# Minibinder design against a Mycobacteriaceae immunity protein

The target is an Immunity protein 63 domain-containing protein from Mycobacteriaceae.

Target sequence: MKSLLEFFLHYLDFLYLDPRYHVTDSTTSGDPTTNASLTLTGPLISLELTNDRGQFGFAIAPTALAESPDNWFRATLIRQYLDDYDETNVVSPDETVAWIRSNRDRIEQLFVEGEAEHSCEELINLAKALAIKYFGPPQG

Starting binder sequence: MSLKEIIIKRLRFYSKFLGENGEFFIQSLENIEEDEENKSLLELIKSSVDKLIEKAKSNPDYEKAAKEQYQ

Co-folded model of the target and the binder:
């Protein structure tokens, strides 16, 4: 847990120093020593940072549609959608954050009012196509 | 007064500008013991809190955002 908070403070300052973004969910306030998650909510996107036994993960949703878990997408999927960068490439958590930092405006534009539902449908369809590529067609 | 207590006191003093982010830092600090193992973490938290407070004091958007969070 301390490692998630250190990562957040060190690398995600562009979000928590932005008055448009605020922490809306956190296990760090209850149990900072083990597995943890942290959600930042902005006007267009919400971002979840997770640490599962040292494995950092990033998920992003349009804030207006964030109540549905189906509308949360791993940052590497969004990168494949926007940049055609293969999500199976091994990248460090630092590189993933650097990509998000450099591309925040592009990500927010995916999820502006009027576009967010279409973008979610395209990301869902991309995730399905990739799952078929990795694991074959679903059996049930 | 310990470093942890100093940071929490500052966060409470500026709470109307910080909203939920201020509460997040307070709750996080309350769960961190002040020992040698956590010294570098507490110093990082202090630095981050100082930056946040400085920006919040100079920008009315922080007070507006904080008020909206408490609605």
């Amino acid at each position: 847990m301390k490692s998630l908070l250190e990562f957040f403070l060190h690398y995600l300052d562009f979000l928590y120093l932005d008055p448009r973004y605020h922490v809306t969910d956190s296990t760090t306030s209850g149990d900072p020593t083990t597995n943890a998650s942290l959600t930042l909510t902005g006007p267009l996107i919400s971002l979840e940072l997770t640490n599962d036994r040292g494995q950092f993960g990033f998920a992003i949703a349009p804030t207006a549609l964030a109540e549905s878990p189906d509308n949360w997408f791993r940052a590497t999927l969004i990168r494949q959608y926007l940049d055609d960068y293969d999500e199976t490439n091994v990248v460090s958590p630092d590189e993933t954050v650097a990509w998000i930092r450099s591309n925040r405006d592009r990500i927010e534009q995916l999820f502006v009012e009027g576009e967010a539902e279409h973008s979610c449908e395209e990301l869902i369809n991309l995730a399905k196509a990739l799952a078929i590529k990795y694991f074959g067609p679903p059996q049930g | 007064m310990s470093l942890k207590e100093i940071i929490i006191k500052r966060l409470r003093f500026y709470s109307k500008f910080l909203g939920e982010n201020g509460e997040f830092f307070i709750q996080s600090l309350e769960n961190i013991e002040e020992d040698e193992e956590n010294k570098s973490l507490l110093e990082l938290i202090k630095s981050s809190v100082d930056k946040l407070i400085e920006k919040a004091k100079s920008n009315p958007d922080y007070e507006k955002a904080a008020k909206e969070q408490y609605q």

All structures and effects on binding described here are computed predictions, not measurements.

Mutant 1. Given Leu52 to Lys and Lys55 to Leu, the binder will likely bind worse than the starting design. Both helix 3 positions originally lie against target Leu17. Leu55 keeps that contact, but Lys52 moves to target Tyr16 and hydrogen-bonds to its backbone, while binder Asn21 and Ser48 each lose a hydrogen bond. Neither mutation can be blamed alone, and the starting design remains the incumbent, the best so far.

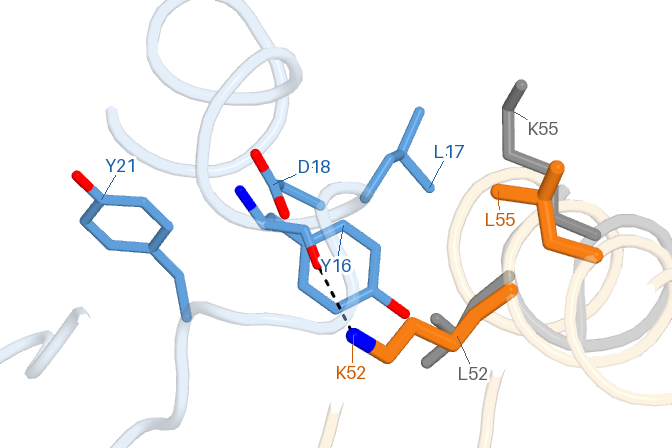
Leu52 to Lys and Lys55 to Leu near target Tyr16 and Leu17, with old side chains gray, new ones orange and target residues blue. The close-ups each come from a single predicted structure, whose polar contacts are dashed; some don't hold up in repeat predictions, and the text doesn't count them.

Mutant 2. Phe24 to Trp with Leu52 to Tyr seems to diminish predicted affinity. On helix 2, Trp24 keeps phenylalanine's hydrophobic contacts with target Leu5, Phe8, Val23 and Leu38 and adds a hydrogen bond to target Ser26. Tyr52 stays on target Leu17, but binder Ser48 parts from target Tyr16. Either larger side chain could be disturbing the fit, and neither is kept.

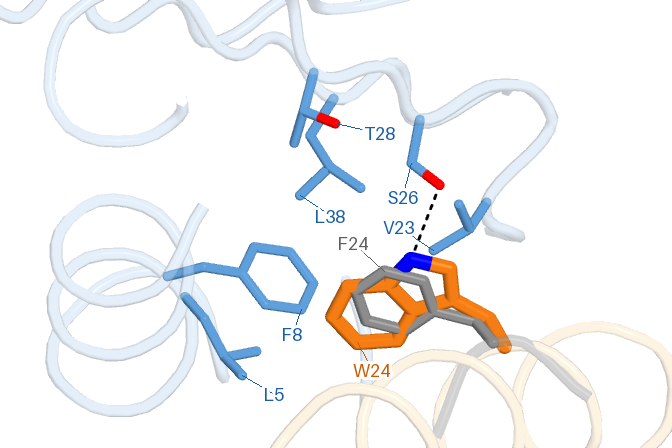
Phe24 to Trp among target Leu5, Phe8, Val23, Ser26 and Leu38.

Mutant 3. The prediction for Glu20 to Asn is an improvement. This helix 2 glutamate only grazes target His22, Val23 and Thr24, whereas asparagine rests on His22 and hydrogen-bonds to the Val23 backbone. Binder Asn21 also gains a bond to the backbone of target Tyr16. A short, neutral amide probably suits the backbone groups of the target's strand. This mutant becomes the incumbent.

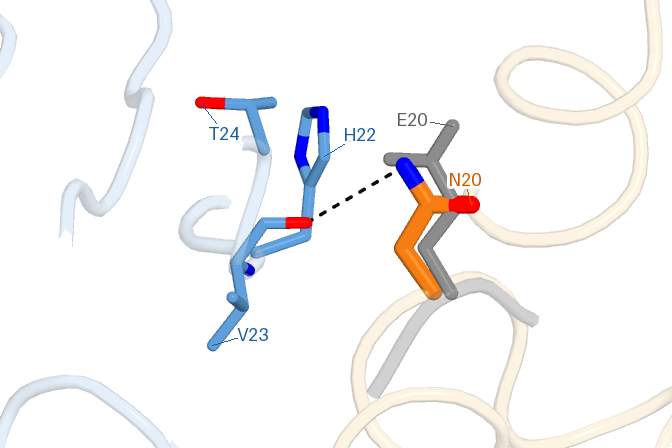
Glu20 to Asn beside target His22, Val23 and Thr24.

Mutant 4. What Asp61 to Val does to predicted binding is reduce it sharply. Asp61, on helix 4, sits against target Pro19, while valine finds no lasting contact. Binder Asn20 and Tyr62 lose their hydrogen bonds to the target backbone, and binder Lys55 leaves target Leu17. Valine's branched side chain may unsettle the helix and shift its neighbors, so Asp61 stays.

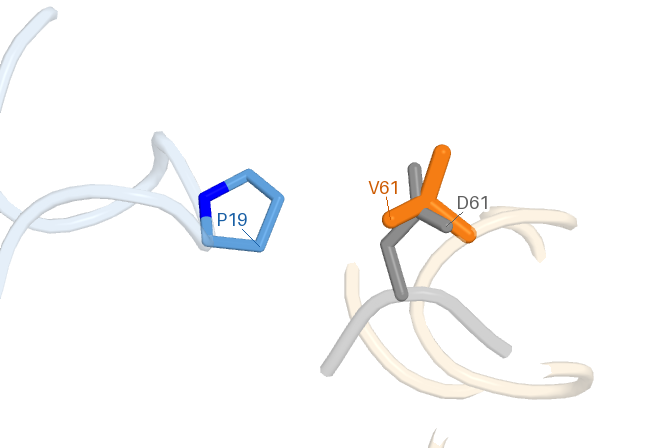
Asp61 to Val beside target Pro19.

Mutant 5. Versus the incumbent, Asn59 to Ile is predicted to give a much weaker binder. The loop asparagine only brushes target Pro19, and isoleucine makes no stable contact. Binder Asp61 also leaves Pro19, and the hydrogen bonds from binder Asn20 and Tyr62 disappear. Asparagine often supports turns, so it may serve to position the next helix. It is retained.

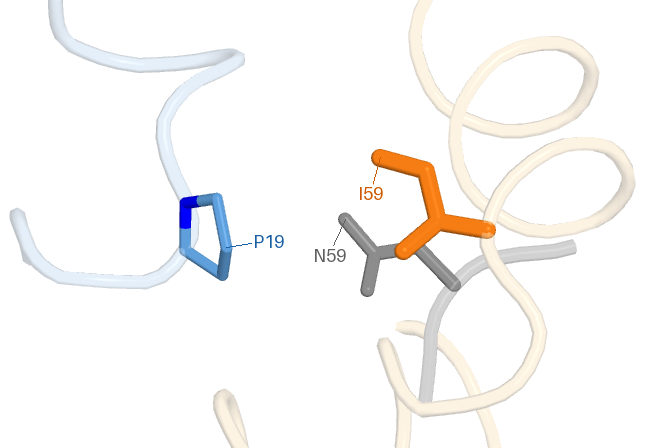
Asn59 to Ile near target Pro19.

Mutant 6. Phe24 to Trp alone leaves the modelled hold on the target looser than the incumbent's. Tryptophan again covers the hydrophobic patch and bonds to target Ser26, but binder Asn20 loses its bond to target Val23, and binder Asp61 leaves target Pro19. The double ring may be too bulky to fit without displacing other contacts, and it is dropped.

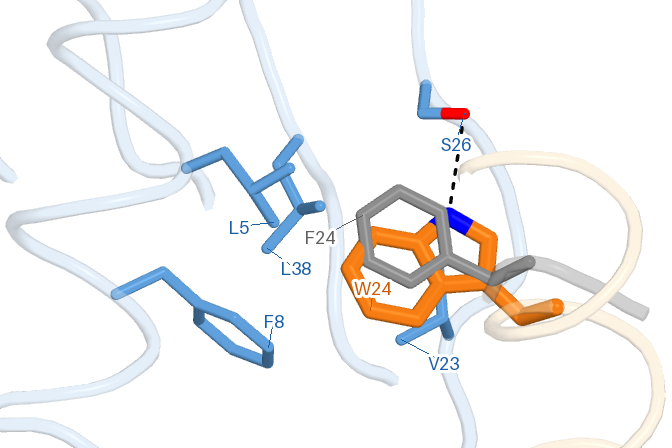
Phe24 to Trp with target Leu5, Phe8, Val23, Ser26 and Leu38.

Mutant 7. If the binder is given Phe24 to Tyr, it is expected to bind better. Tyrosine touches the same target residues as phenylalanine: Leu5, Phe8, Val23, Ser26 and Leu38. Binder Ser28 gains contact with target Leu5, while binder Asn21 loses its bond to target Tyr16. A single ring apparently preserves the fit, though the contacts do not clearly explain the gain. The new incumbent carries Asn20 and Tyr24.

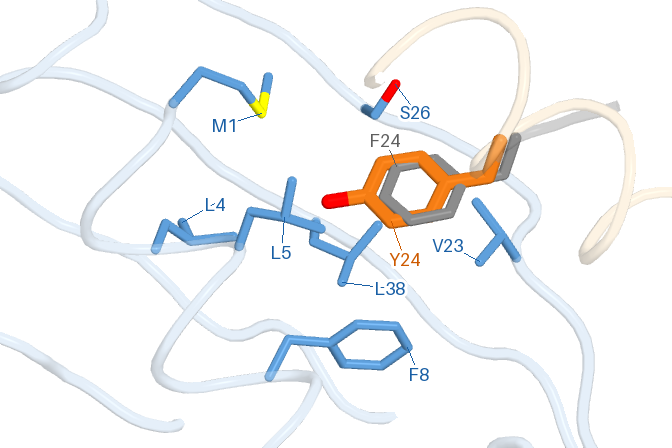
Phe24 to Tyr among target Leu5, Phe8, Val23, Ser26 and Leu38.

Mutant 8. Asn20 to Tyr with Leu41 to Asp seems to diminish computed affinity greatly. In the incumbent, Asn20 engages target His22 and Val23, and Leu41 on helix 3 lies against target Glu6. The mutant cannot be placed reliably on the target, so its contacts are unknown. Losing the amide or putting an acid beside Glu6 could each be costly. Both mutations are discarded.

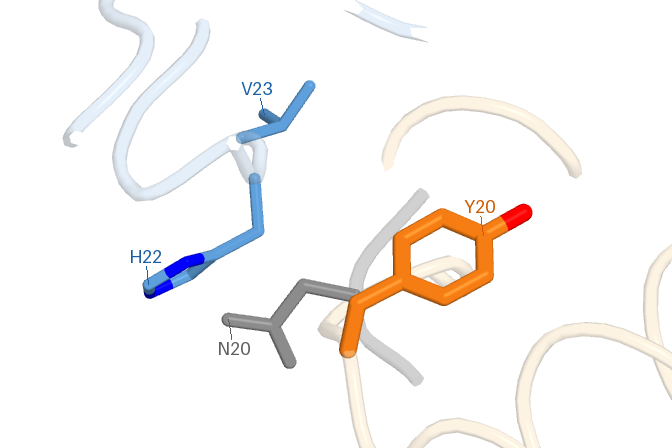
Asn20 to Tyr, overlaid on the earlier design's pose, with target His22 and Val23.

Mutant 9. For Asn20 to Phe, the prediction is a large setback. Again no dependable binding arrangement emerges, so an aromatic ring here is damaging even with binder Leu41 intact. Phenylalanine's side chain cannot replace the hydrogen bond to the backbone of target Val23, and it may crowd the strand. Asn20 stays.

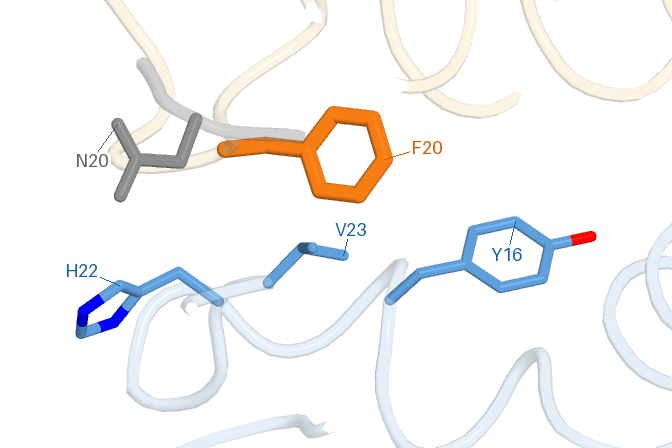
Asn20 to Phe, overlaid on the earlier design's pose, with target Tyr16, His22 and Val23.

Mutant 10. The effect of Phe25 to Gly on predicted binding is a steep reduction. Phe25, on helix 2, nestles against target Phe8, Leu9 and Tyr16, and without it the binder's position becomes uncertain. Glycine removes that hydrophobic surface and may also destabilize the helix. The incumbent stands.

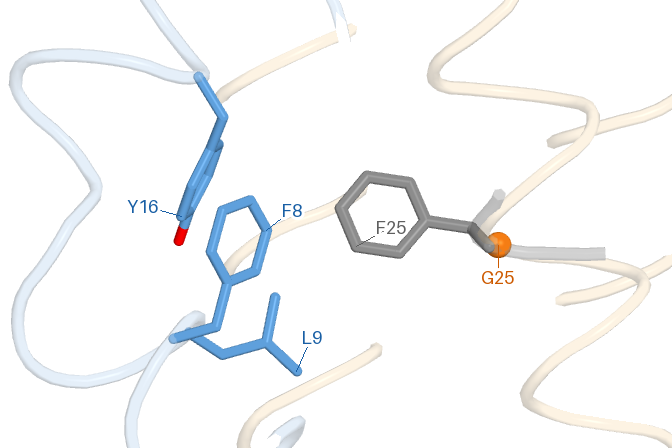
Phe25 to Gly facing target Phe8, Leu9 and Tyr16.

Mutant 11. Versus the incumbent, Phe25 to Leu is predicted to give about as good a binder. Leucine only skims target Leu5 and Leu9. Binder Ile45 now reaches Leu5, and binder Ser48 trades target Tyr16 for Leu9. A smaller, helix-friendly hydrophobic residue seems sufficient, perhaps because neighbors compensate. With no clear gain, Phe25 remains.

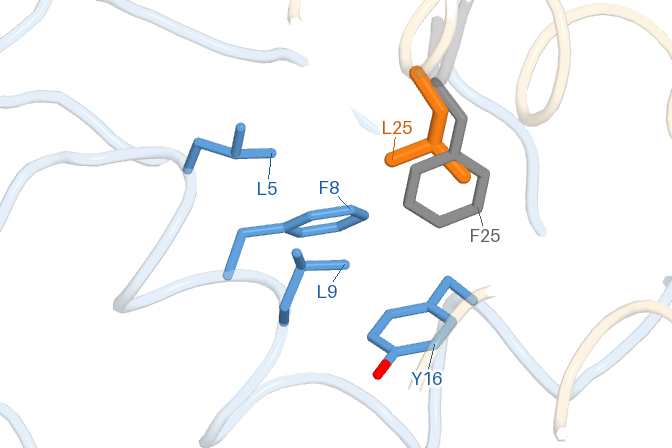
Phe25 to Leu facing target Leu5, Phe8, Leu9 and Tyr16.

Mutant 12. Leu41 to Lys leaves the computed hold on the target far looser. Like leucine, lysine lies against target Glu6, and it forms no salt bridge despite the opposite charge. Binder Ile45 gains contact with target Leu5, so the contacts do not explain the drop. A charge may be poorly tolerated here, and Leu41 is kept.

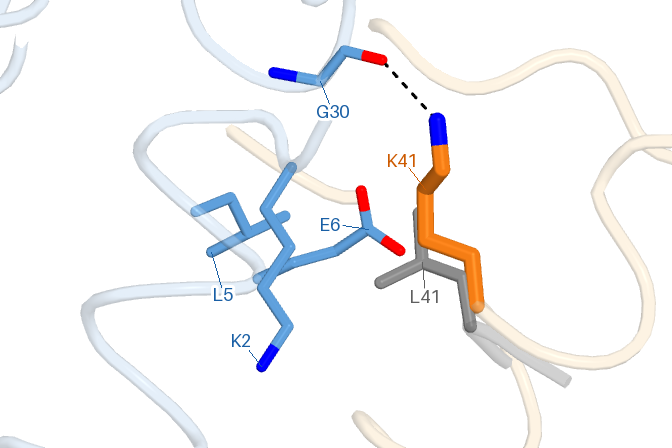
Leu41 to Lys near target Lys2, Leu5 and Glu6.

Mutant 13. Given Ala65 to Met, the binder is expected to bind much worse. On helix 4, methionine presses against target Pro19, which alanine hardly reaches. However, binder Asp61 loses Pro19, and binder Ser28 and Ile45 lose target Leu5 and Leu9, respectively. The longer side chain may push the binder out of position, and it is not adopted.

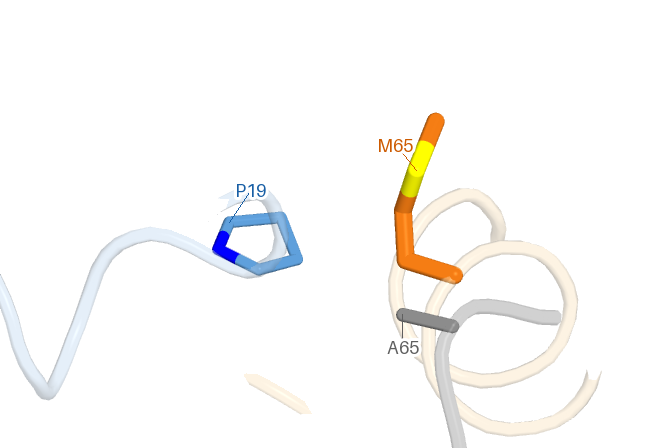
Ala65 to Met beside target Pro19.

Mutant 14. Tyr24 to Asn seems to diminish predicted affinity severely. Tyrosine spans the patch around target Leu5, Phe8, Val23 and Leu38, whereas the mutant has no trustworthy placement. A small polar amide probably cannot cover this mostly hydrophobic surface. Tyr24 stays.

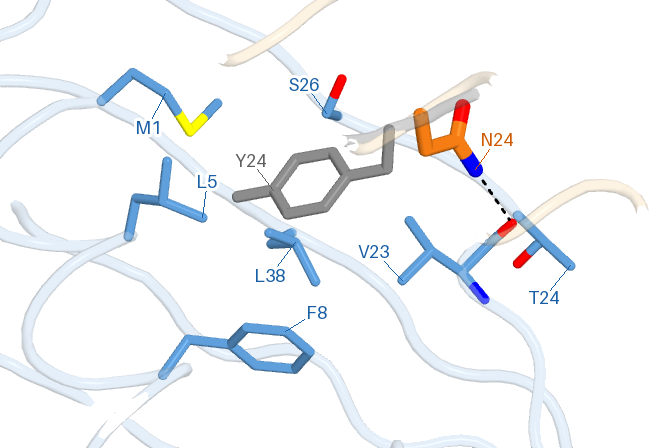
Tyr24 to Asn among target Leu5, Phe8, Val23, Ser26 and Leu38.

Mutant 15. Lys51 to Trp amounts to a major predicted setback. On helix 3, tryptophan turns lysine's glancing contact with target Leu17 into a full one, but binder Ser48 loses its packing and hydrogen bond with target Tyr16. Mutant 11 tolerates those same losses, so they are an incomplete explanation. Bulk may contribute, and the incumbent is unchanged.

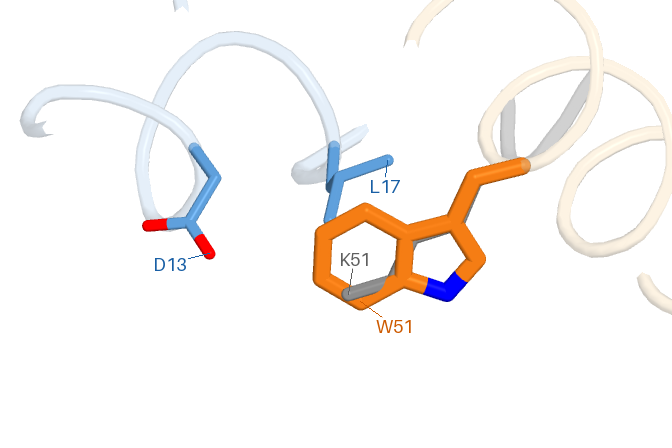
Lys51 to Trp near target Asp13 and Leu17.

Mutant 16. What Ser15 to Ala with Tyr62 to Phe does to modelled binding is improve it. On helix 4, Phe62 gives up tyrosine's hydrogen bond to the backbone of target Leu17, but extends its packing from target Pro19 to Leu17 and Asp18. Binder Glu37 regains a salt bridge with target Lys2, and binder Ser48 loses its bond to target Tyr16. Position 15 has no persistent target contact either way, though alanine may stabilize helix 1. The credit cannot be divided, and both mutations enter the incumbent.

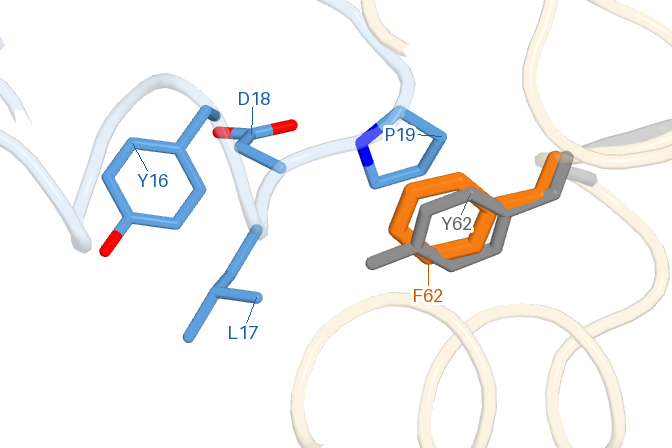
Tyr62 to Phe beside target Leu17, Asp18 and Pro19.

Mutant 17. Versus the incumbent, Asn21 to Arg is expected to give a far weaker binder. Asn21, on helix 2, hydrogen-bonds to the backbone of target Tyr21 and Val23 and touches target His22. Arginine keeps the Tyr21 bond but swaps Val23 for target Tyr16, and both it and binder Asn20 lose His22. It is probably too long to sit against the strand, so Asn21 stays.

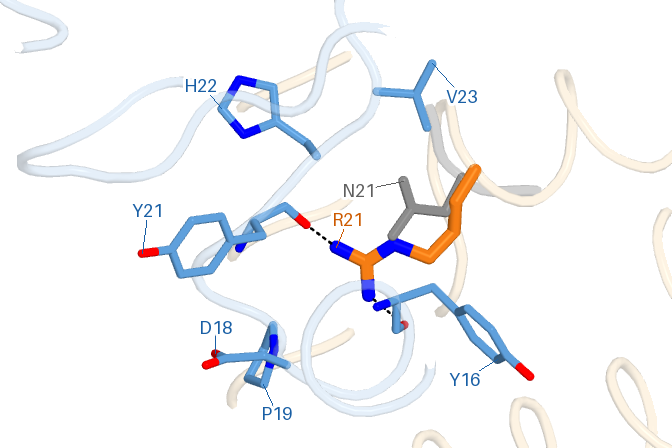
Asn21 to Arg near target Tyr16, Tyr21, His22 and Val23.

The best design overall is mutant 16, which carries Ser15 to Ala, Glu20 to Asn, Phe24 to Tyr and Tyr62 to Phe. It is predicted to bind far better than the starting design, with a confidently modelled interface.

Final binder sequence: MSLKEIIIKRLRFYAKFLGNNGEYFIQSLENIEEDEENKSLLELIKSSVDKLIEKAKSNPDFEKAAKEQYQ

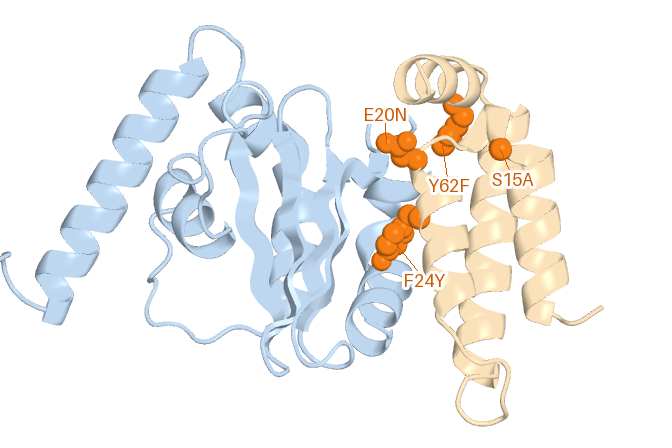
The final complex, with the target pale blue, the binder pale orange and side chains that differ from the start as orange spheres.

The predictions favor a binder whose helix 2 combines backbone hydrogen bonding with hydrophobic packing. Asparagines at binder positions 20 and 21 suit the target stretch from Tyr21 to Val23. Position 24 prefers a single aromatic ring, tyrosine being the best tried, over target Leu5, Phe8, Val23 and Leu38. Position 25 needs a hydrophobic side chain near target Leu9, and either phenylalanine or leucine serves.

Around this core, the predictions favor keeping binder Leu41 against target Glu6, and binder Asn59, Asp61 and a small Ala65 near target Pro19. Binder Phe62 lies along the same target loop, though its benefit is seen only together with Ala15. The final interface also has binder Glu37 and Asn38 on target Lys2, and binder Leu44 and Leu52 on target Leu9 and Leu17, but none of these is tested alone.

The predictions disfavor aromatics at binder position 20, arginine at 21, tryptophan or asparagine at 24, glycine at 25 and lysine at 41. They also disfavor the hydrophobic replacements tried at 51, 59, 61 and 65. A larger side chain that gains a local contact often loses others here, so each mutation is best judged across the whole interface.